Designing a small binder for a PRELI domain

How does a small protein hold on to a surface where oily side chains lie among charged ones? It must shield the former from water while giving the latter suitable partners. That is the problem posed by PRELI domain-containing protein 1, a mitochondrial protein from Trichinella, of which this sequence may be one domain. All structures and binding changes here are computed, and none has been confirmed by measurement.

Target: MKYYCMKSDFKNTWDEVVSAFWQRYPNPYSSHVLCEDTVFRNVVGNKLITKRIFIKTARIPKWGERFISCKQVPVLEESVVDRDSQKLITYTRNISYARLMSIEEKCIYQADPMNSQCTMLTREAWFKCNLKGFASAIQRLSLERFKHHANNANKGLQFVIAKMLSARQNQVYSKSEC

Starting binder: ESLVDAQWRKEAALDYEQRPNSKAYKILIKILKKEGMDDFVAAVKELRSSGKESPLFRWLFRRRR

This is the structural model for those sequences.
């Protein structure tokens, strides 16, 4: 099993980050996300619980094609938006090939208690492969690809935030010209 | 009104009205059947139709929460 933790921050309020999170697809940094579907949503007090299915493309190296016949990988995401604590927590894992390998991700987006204009992101991931003789190589490859996609996910969310704020600013100017 | 509160209302209402079989759902079911994972197929169908989460999903995520 391999573990990875990446901490980053957004120079945006939690309000801005989470609002954009719900609208994060499509963006220029998420071309590997082919489609998304919300399959469950429930509101419990100040918590909004959502479960989504994503279909993502994966590039399979030639030596791995023997074990993985499909380059589309279904992923289940659970997200919980908590307005009381100003936390967004996401749990993500592959459904396809779950007995052969697992990639589990946990993200916490939290308002910075020392600076309400910033949002902290903690991203954790766990990689396990049960394929004897290949487990270490697959786990290492999965970790390297995860780092790449994690950076692109951050860029994608930053792009959506900027686009959302720009559109809101233009709408404000249009109303004031009346 | 905050951006989260405005978007929250949209998100809470949208899910109720948007429960058709989606492209992602159909692809997921096809892939799981091809992999011989009939227990996960049943679990996904239950989640989609009733919102009920199978122990298969809760067990898989609980170790990280």
């Amino acid at each position: 099993m391999k573990y990875y933790c990446m901490k980053s921050d957004f120079k945006n309020t939690w309000d801005e980050v989470v609002s954009a999170f719900w609208q994060r697809y499509p963006n220029p940094y998420s071309s590997h996300v082919l489609c998304e579907d919300t399959v469950f949503r429930n509101v419990v007090g100040n918590k909004l619980i959502t479960k989504r299915i994503f279909i993502k493309t994966a590039r399979i190296p030639k030596w791995g094609e023997r074990f993985i016949s499909c380059k589309q990988v279904p992923v289940l995401e659970e997200s919980v938006v908590d307005r009381d604590s100003q936390k967004l927590i996401t749990y993500t894992r592959n459904i396809s090939y779950a007995r052969l390998m697992s990639i589990e991700e946990k993200c916490i987006y939290q308002a910075d208690p020392m600076n309400s204009q910033c949002t902290m992101l903690t991203r954790e991931a766990w990689f396990k492969c049960n394929l004897k003789g290949f487990a270490s190589a697959i786990q290492r490859l999965s970790l390297e690809r995860f780092k790449h996609h994690a950076n692109n996910a951050n860029k994608g969310l930053q792009f959506v935030i900027a686009k959302m704020l720009s559109a809101r600013q233009n709408q404000v100017y249009s109303k004031s010209e009346c | 009104e905050s951006l989260v509160d405005a978007q929250w209302r949209k998100e809470a209402a949208l899910d109720y009205e948007q429960r058709p079989n989606s492209k992602a759902y159909k692809i997921l079911i096809k892939i799981l059947k091809k992999e011989g994972m009939d227990d996960f197929v049943a679990a996904v169908k239950e989640l989609r139709s009733s919102g009920k989460e199978s122990p298969l999903f809760r067990w898989l995520f609980r170790r990280r929460r």

The binder has 65 residues and four helices. Each candidate carries substitutions made on the reference, the best design so far, which is initially the starting binder.

1. What happens with L3N in the first helix and D15E and R65E in loops? The combination is predicted to be very damaging, and no reliable complex emerges. In the reference, binder L3 lies against target D15, E16 and R168, and binder R65 pairs with target E78. Asparagine offers less nonpolar surface and glutamate reverses a charge, so either could be responsible. The binder's own D15 has no lasting contact.

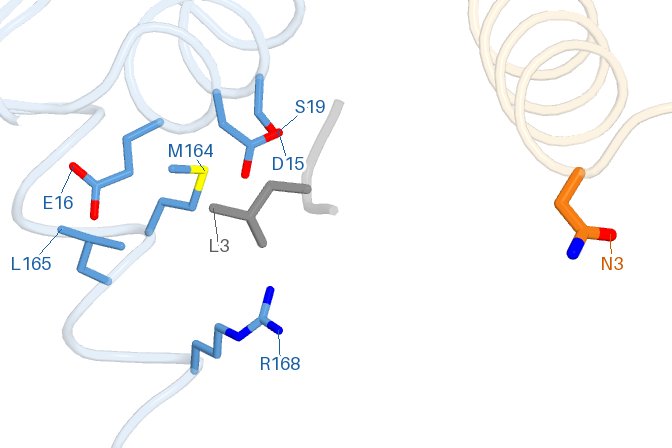
L3N near target D15, E16 and R168, with the old side chain gray, the new one orange and target residues blue. Here and below, any dashes link polar atoms that lie close in one sampled model; the description keeps to bonds found in a majority of the models.

2. How do D15I in a loop and F61W in the fourth helix fare? This candidate is far inferior by the score, with no dependable placement. Binder F61 rests on target L76, Y91, T92 and R93, where tryptophan may be too bulky. However, binder D15 has now changed in two failures, and it could matter to the binder's own shape.

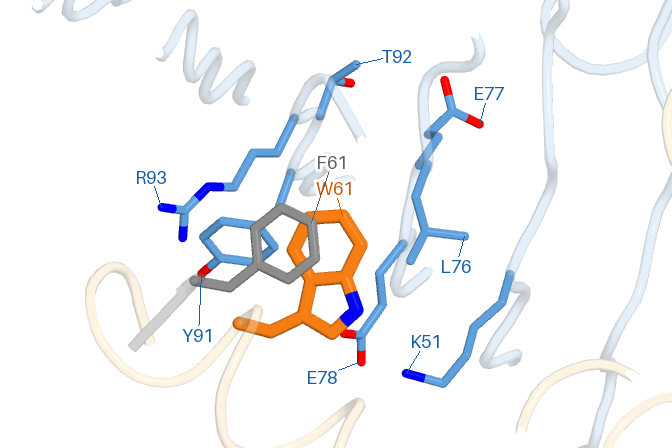
F61W beside target L76, Y91, T92 and R93.

3. What follows from shrinking two second-helix residues with I31V and L32G? They are expected to reduce affinity. Binder V31 still reaches target P74, but G32 loses the leucine's contact with target I95. Glycine also tends to destabilize helices, making it the likelier culprit.

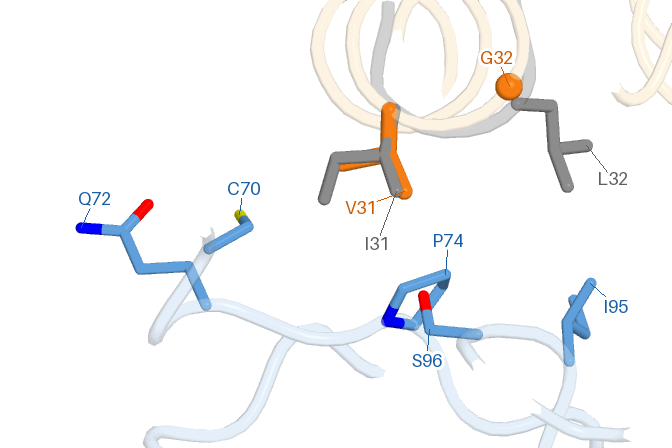
I31V and L32G near target P74 and I95.

4. And L28V in that helix, with R65T at the tail? The pair is predicted to be tolerated, scoring about level, and the reference stays. Binder V28 keeps target I53 and trades P74 and I95 for I55. Binder T65 gives up both the salt bridge to target E78 and the packing on Y91, which suggests that neither is essential.

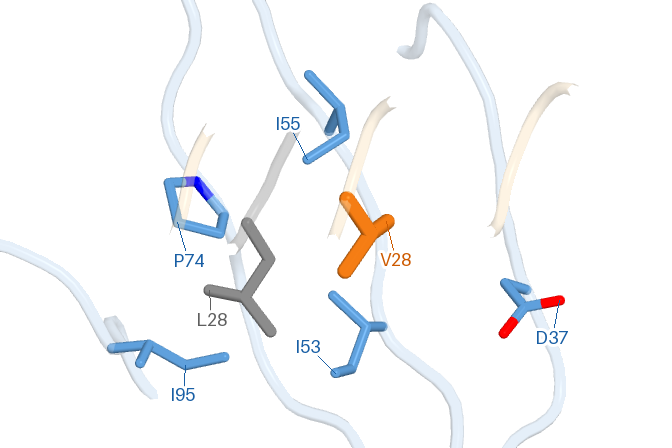
L28V among target I53, I55, P74 and I95.

5. What do S2K and L3Q do at the amino terminus? A large loss of affinity is expected, and the model cannot place the binder with confidence. In the reference, target D15 takes hydrogen bonds from binder S2 and the backbone of L3. Lysine might seem a good partner for an aspartate, but the serine's bond or the leucine's packing may be worth more.

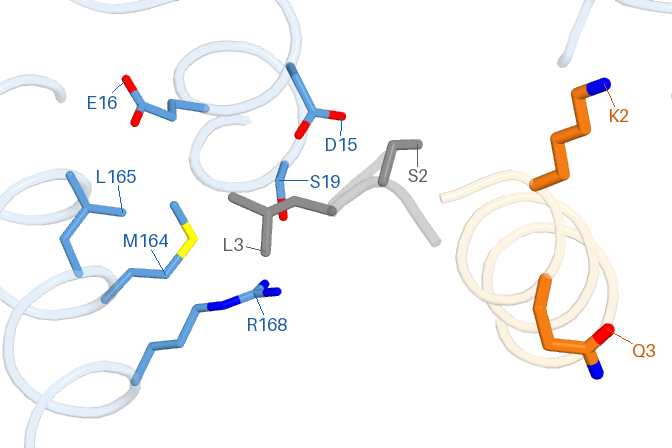
S2K and L3Q near target D15, E16 and R168.

6. How does the design respond to L3P and V4I in the first helix, with K34Q in the second? By the score it is far inferior, and its position is unresolved. Proline lacks the amide hydrogen with which binder L3 can bond to target D15. Binder V4 nestles among target W14, V18, W22 and R83, where isoleucine could crowd, while binder K34 only grazes target S69. L3 has now changed in three failures, though never alone.

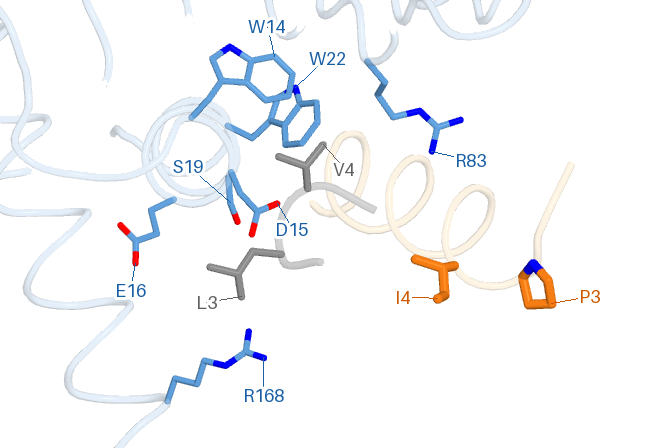
L3P and V4I near target W14, D15, W22 and R83.

7. What of D5R in the first helix and E35G in the second? Together they are predicted to be severely damaging, leaving no credible binding arrangement. Binder D5 forms a salt bridge with target R83, which arginine would probably repel. Glycine, meanwhile, cannot make binder E35's hydrogen bonds to target S96 and the Y97 backbone.

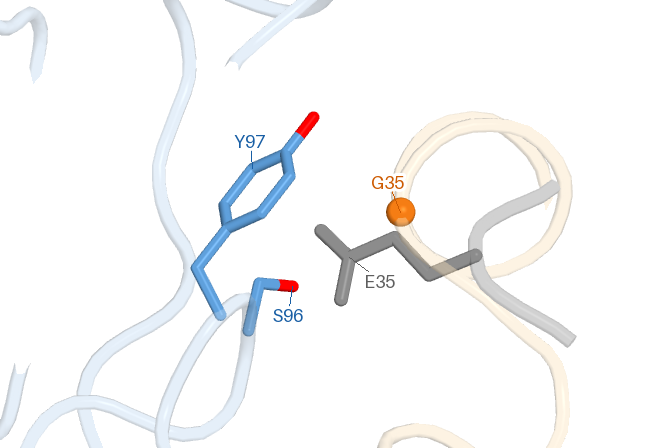
E35G beside target S96 and Y97.

8. Where do L47I in the third helix and R65F at the tail lead? They are expected to enhance affinity, and both enter the reference. Binder I47 keeps target F40 but leaves K51. Binder F65 moves from the arginine's partners, target E78 and Y91, to E104 and W126. Aromatic packing on tryptophan is a plausible benefit, though binder F57 also gains target V39 and F40.

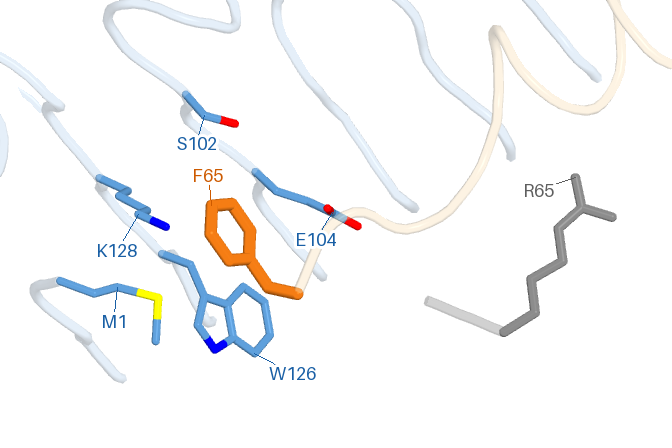
R65F near target E104 and W126.

9. What if R48S in the third helix joins E53V and R64L in loops? The result is far inferior by the score, with no trustworthy complex to inspect. In the reference, binder R48 pairs with target D37, binder E53 pairs with target K51, and binder R64 hydrogen-bonds to target N94 and S102. These polar links probably matter, but removing them together hides which matters most.

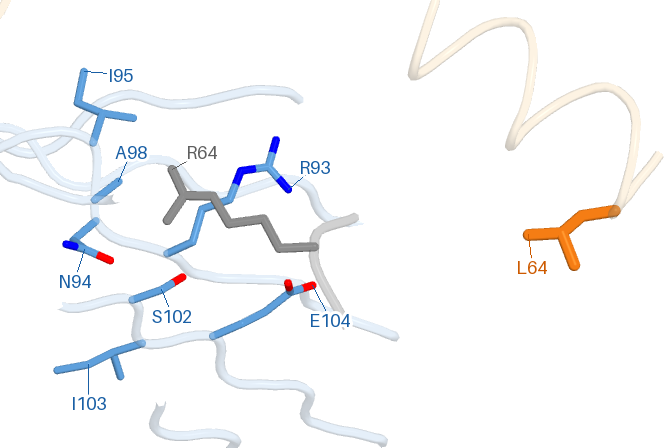
R64L near target R93, N94, S102 and E104.

10. What comes of Q7L in the first helix and L60F in the fourth? This pair is predicted to be advantageous and is carried forward. Binder L7 lies on target W22 as glutamine did, offering the ring a more hydrophobic partner. Binder F60 keeps target L76 and also reaches I95. Both may bury more nonpolar surface, and the credit cannot be divided.

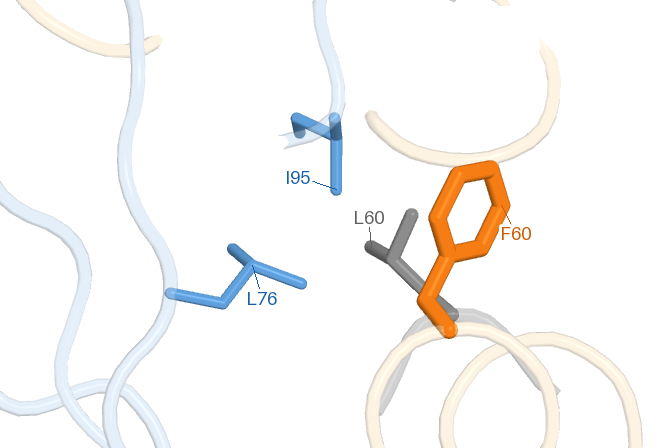
L60F beside target L76 and I95.

11. How do W8F and E11V, both in the first helix, turn out? Predicted affinity falls sharply, and the binder finds no convincing position. Binder W8 occupies a patch including target V43, L48 and V81, which a smaller ring might fill less well. Binder E11 makes a salt bridge to target R41 and a hydrogen bond to W22, and valine's side chain can make neither.

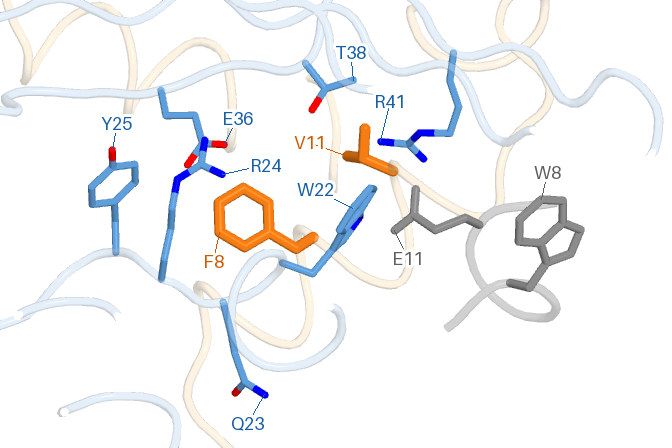
W8F and E11V, with target W22, T38 and R41 among the residues drawn.

12. What is the effect of the loop substitutions M37R and F65R? They are predicted to be very damaging, and the binder shifts on the target. Binder M37 packed on target I95, whereas R37 sits near the like charge of target R99. Binder R65 holds no stable contact, forfeiting the phenylalanine's packing on target M1, E104 and W126. Both positions appear better served by hydrophobic residues here.

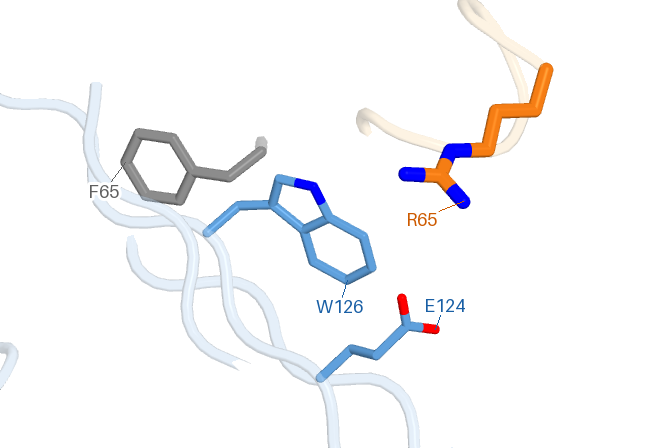
F65R near target E124 and W126.

13. What happens when W8F comes with Y16M in a loop and E35H in the second helix? The candidate is superior by the score and becomes the reference. Binder F8 retains all of the tryptophan's partners, so E11V was probably the trouble in candidate 11. Binder M16 keeps target T38 and R41. Binder H35 preserves the contacts with target C70 and S96, adds packing on V73, P74 and Y97, and bonds to the Q72 backbone. That broader fit is a likely, but unisolated, source of the gain.

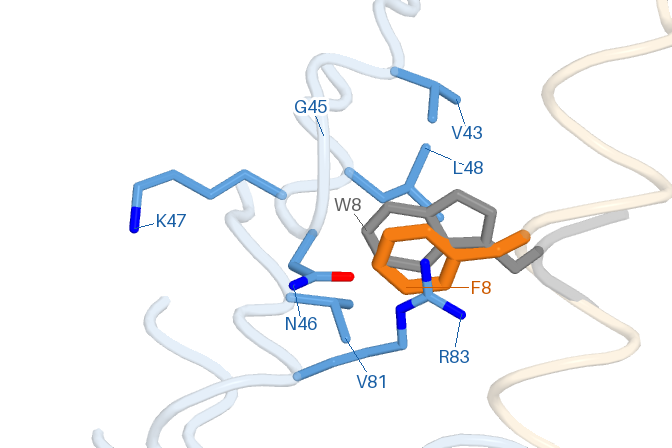
W8F among target V43, L48, V81 and R83.

14. What about H35Q in the second helix and E53D in a loop, both chemically mild? They are expected to reduce affinity greatly. Binder Q35 keeps both hydrogen bonds but loses packing on target V73, S96 and Y97. Binder D53 still touches target F40 and pairs with K51. The histidine ring therefore seems to supply more than hydrogen bonding, although the shorter acid may also cost something.

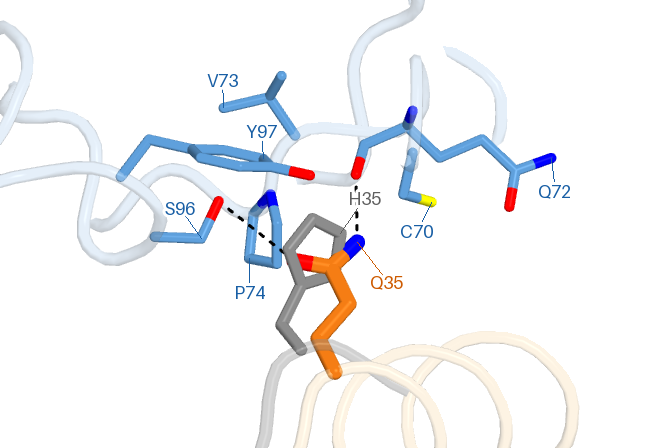
H35Q near target Q72, V73, S96 and Y97.

15. How do E11Q in the first helix and F57L in the fourth compare? The score finds them far inferior, so neither is kept. Binder Q11 still touches target R41 but loses the salt bridge and backbone hydrogen bond. Binder L57 falls away from target V39, F40 and K51. Either loss could explain the result, and the first echoes E11V.

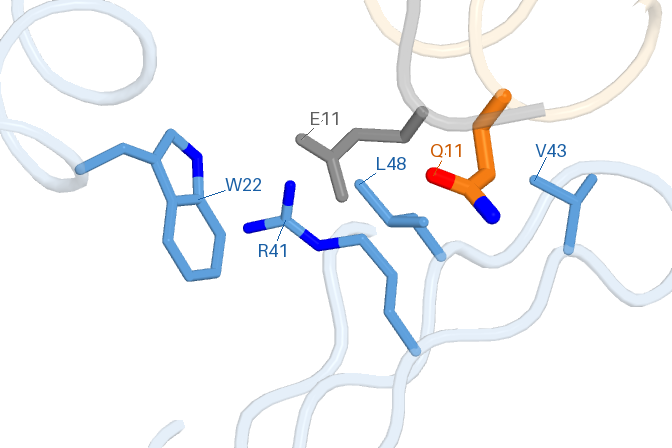
E11Q near target W22, R41, V43 and L48.

The best design is candidate 13, carrying Q7L, W8F, Y16M, E35H, L47I, L60F and R65F. It is far superior to the start by the score, and its interface is predicted with confidence.

Final binder: ESLVDALFRKEAALDMEQRPNSKAYKILIKILKKHGMDDFVAAVKEIRSSGKESPLFRWFFRRRF

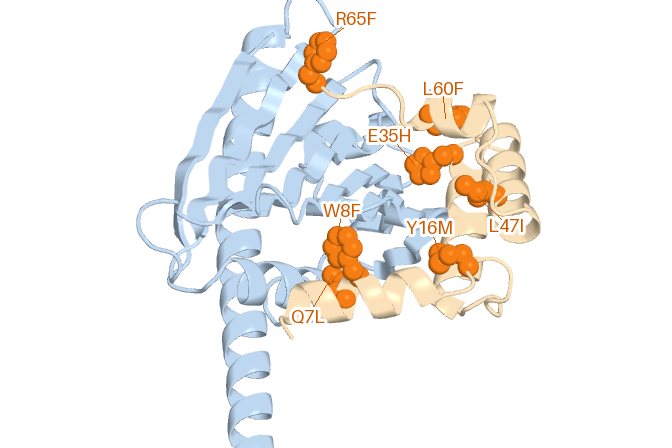
The whole final complex, with the target pale blue, the binder pale orange and side chains that differ from the start as orange spheres.

What, then, does this target want? Since the substitutions always came in groups, preferences at single positions remain inferences.

In the binder's first helix, the predictions favor hydrophobic L3 and V4 around target D15, L7 against target W22, and an aromatic residue at position 8 over target V43, L48 and V81. Further along, they favor L32 on target P74, H35 among target C70 to P74, S96 and Y97, and M37 on target I95. Binder phenylalanines suit the exposed strands, with F57 on target V39 and F40, F60 and F61 on L76, and F65 on W126.

Around this packing, the predictions favor keeping opposite charges paired: binder D5, E11, R48 and E53 with target R83, R41, D37 and K51, respectively. They disfavor polar residues or proline at binder position 3, glycine in the second helix, neutralizing binder E11, and placing arginine near target R83 or R99.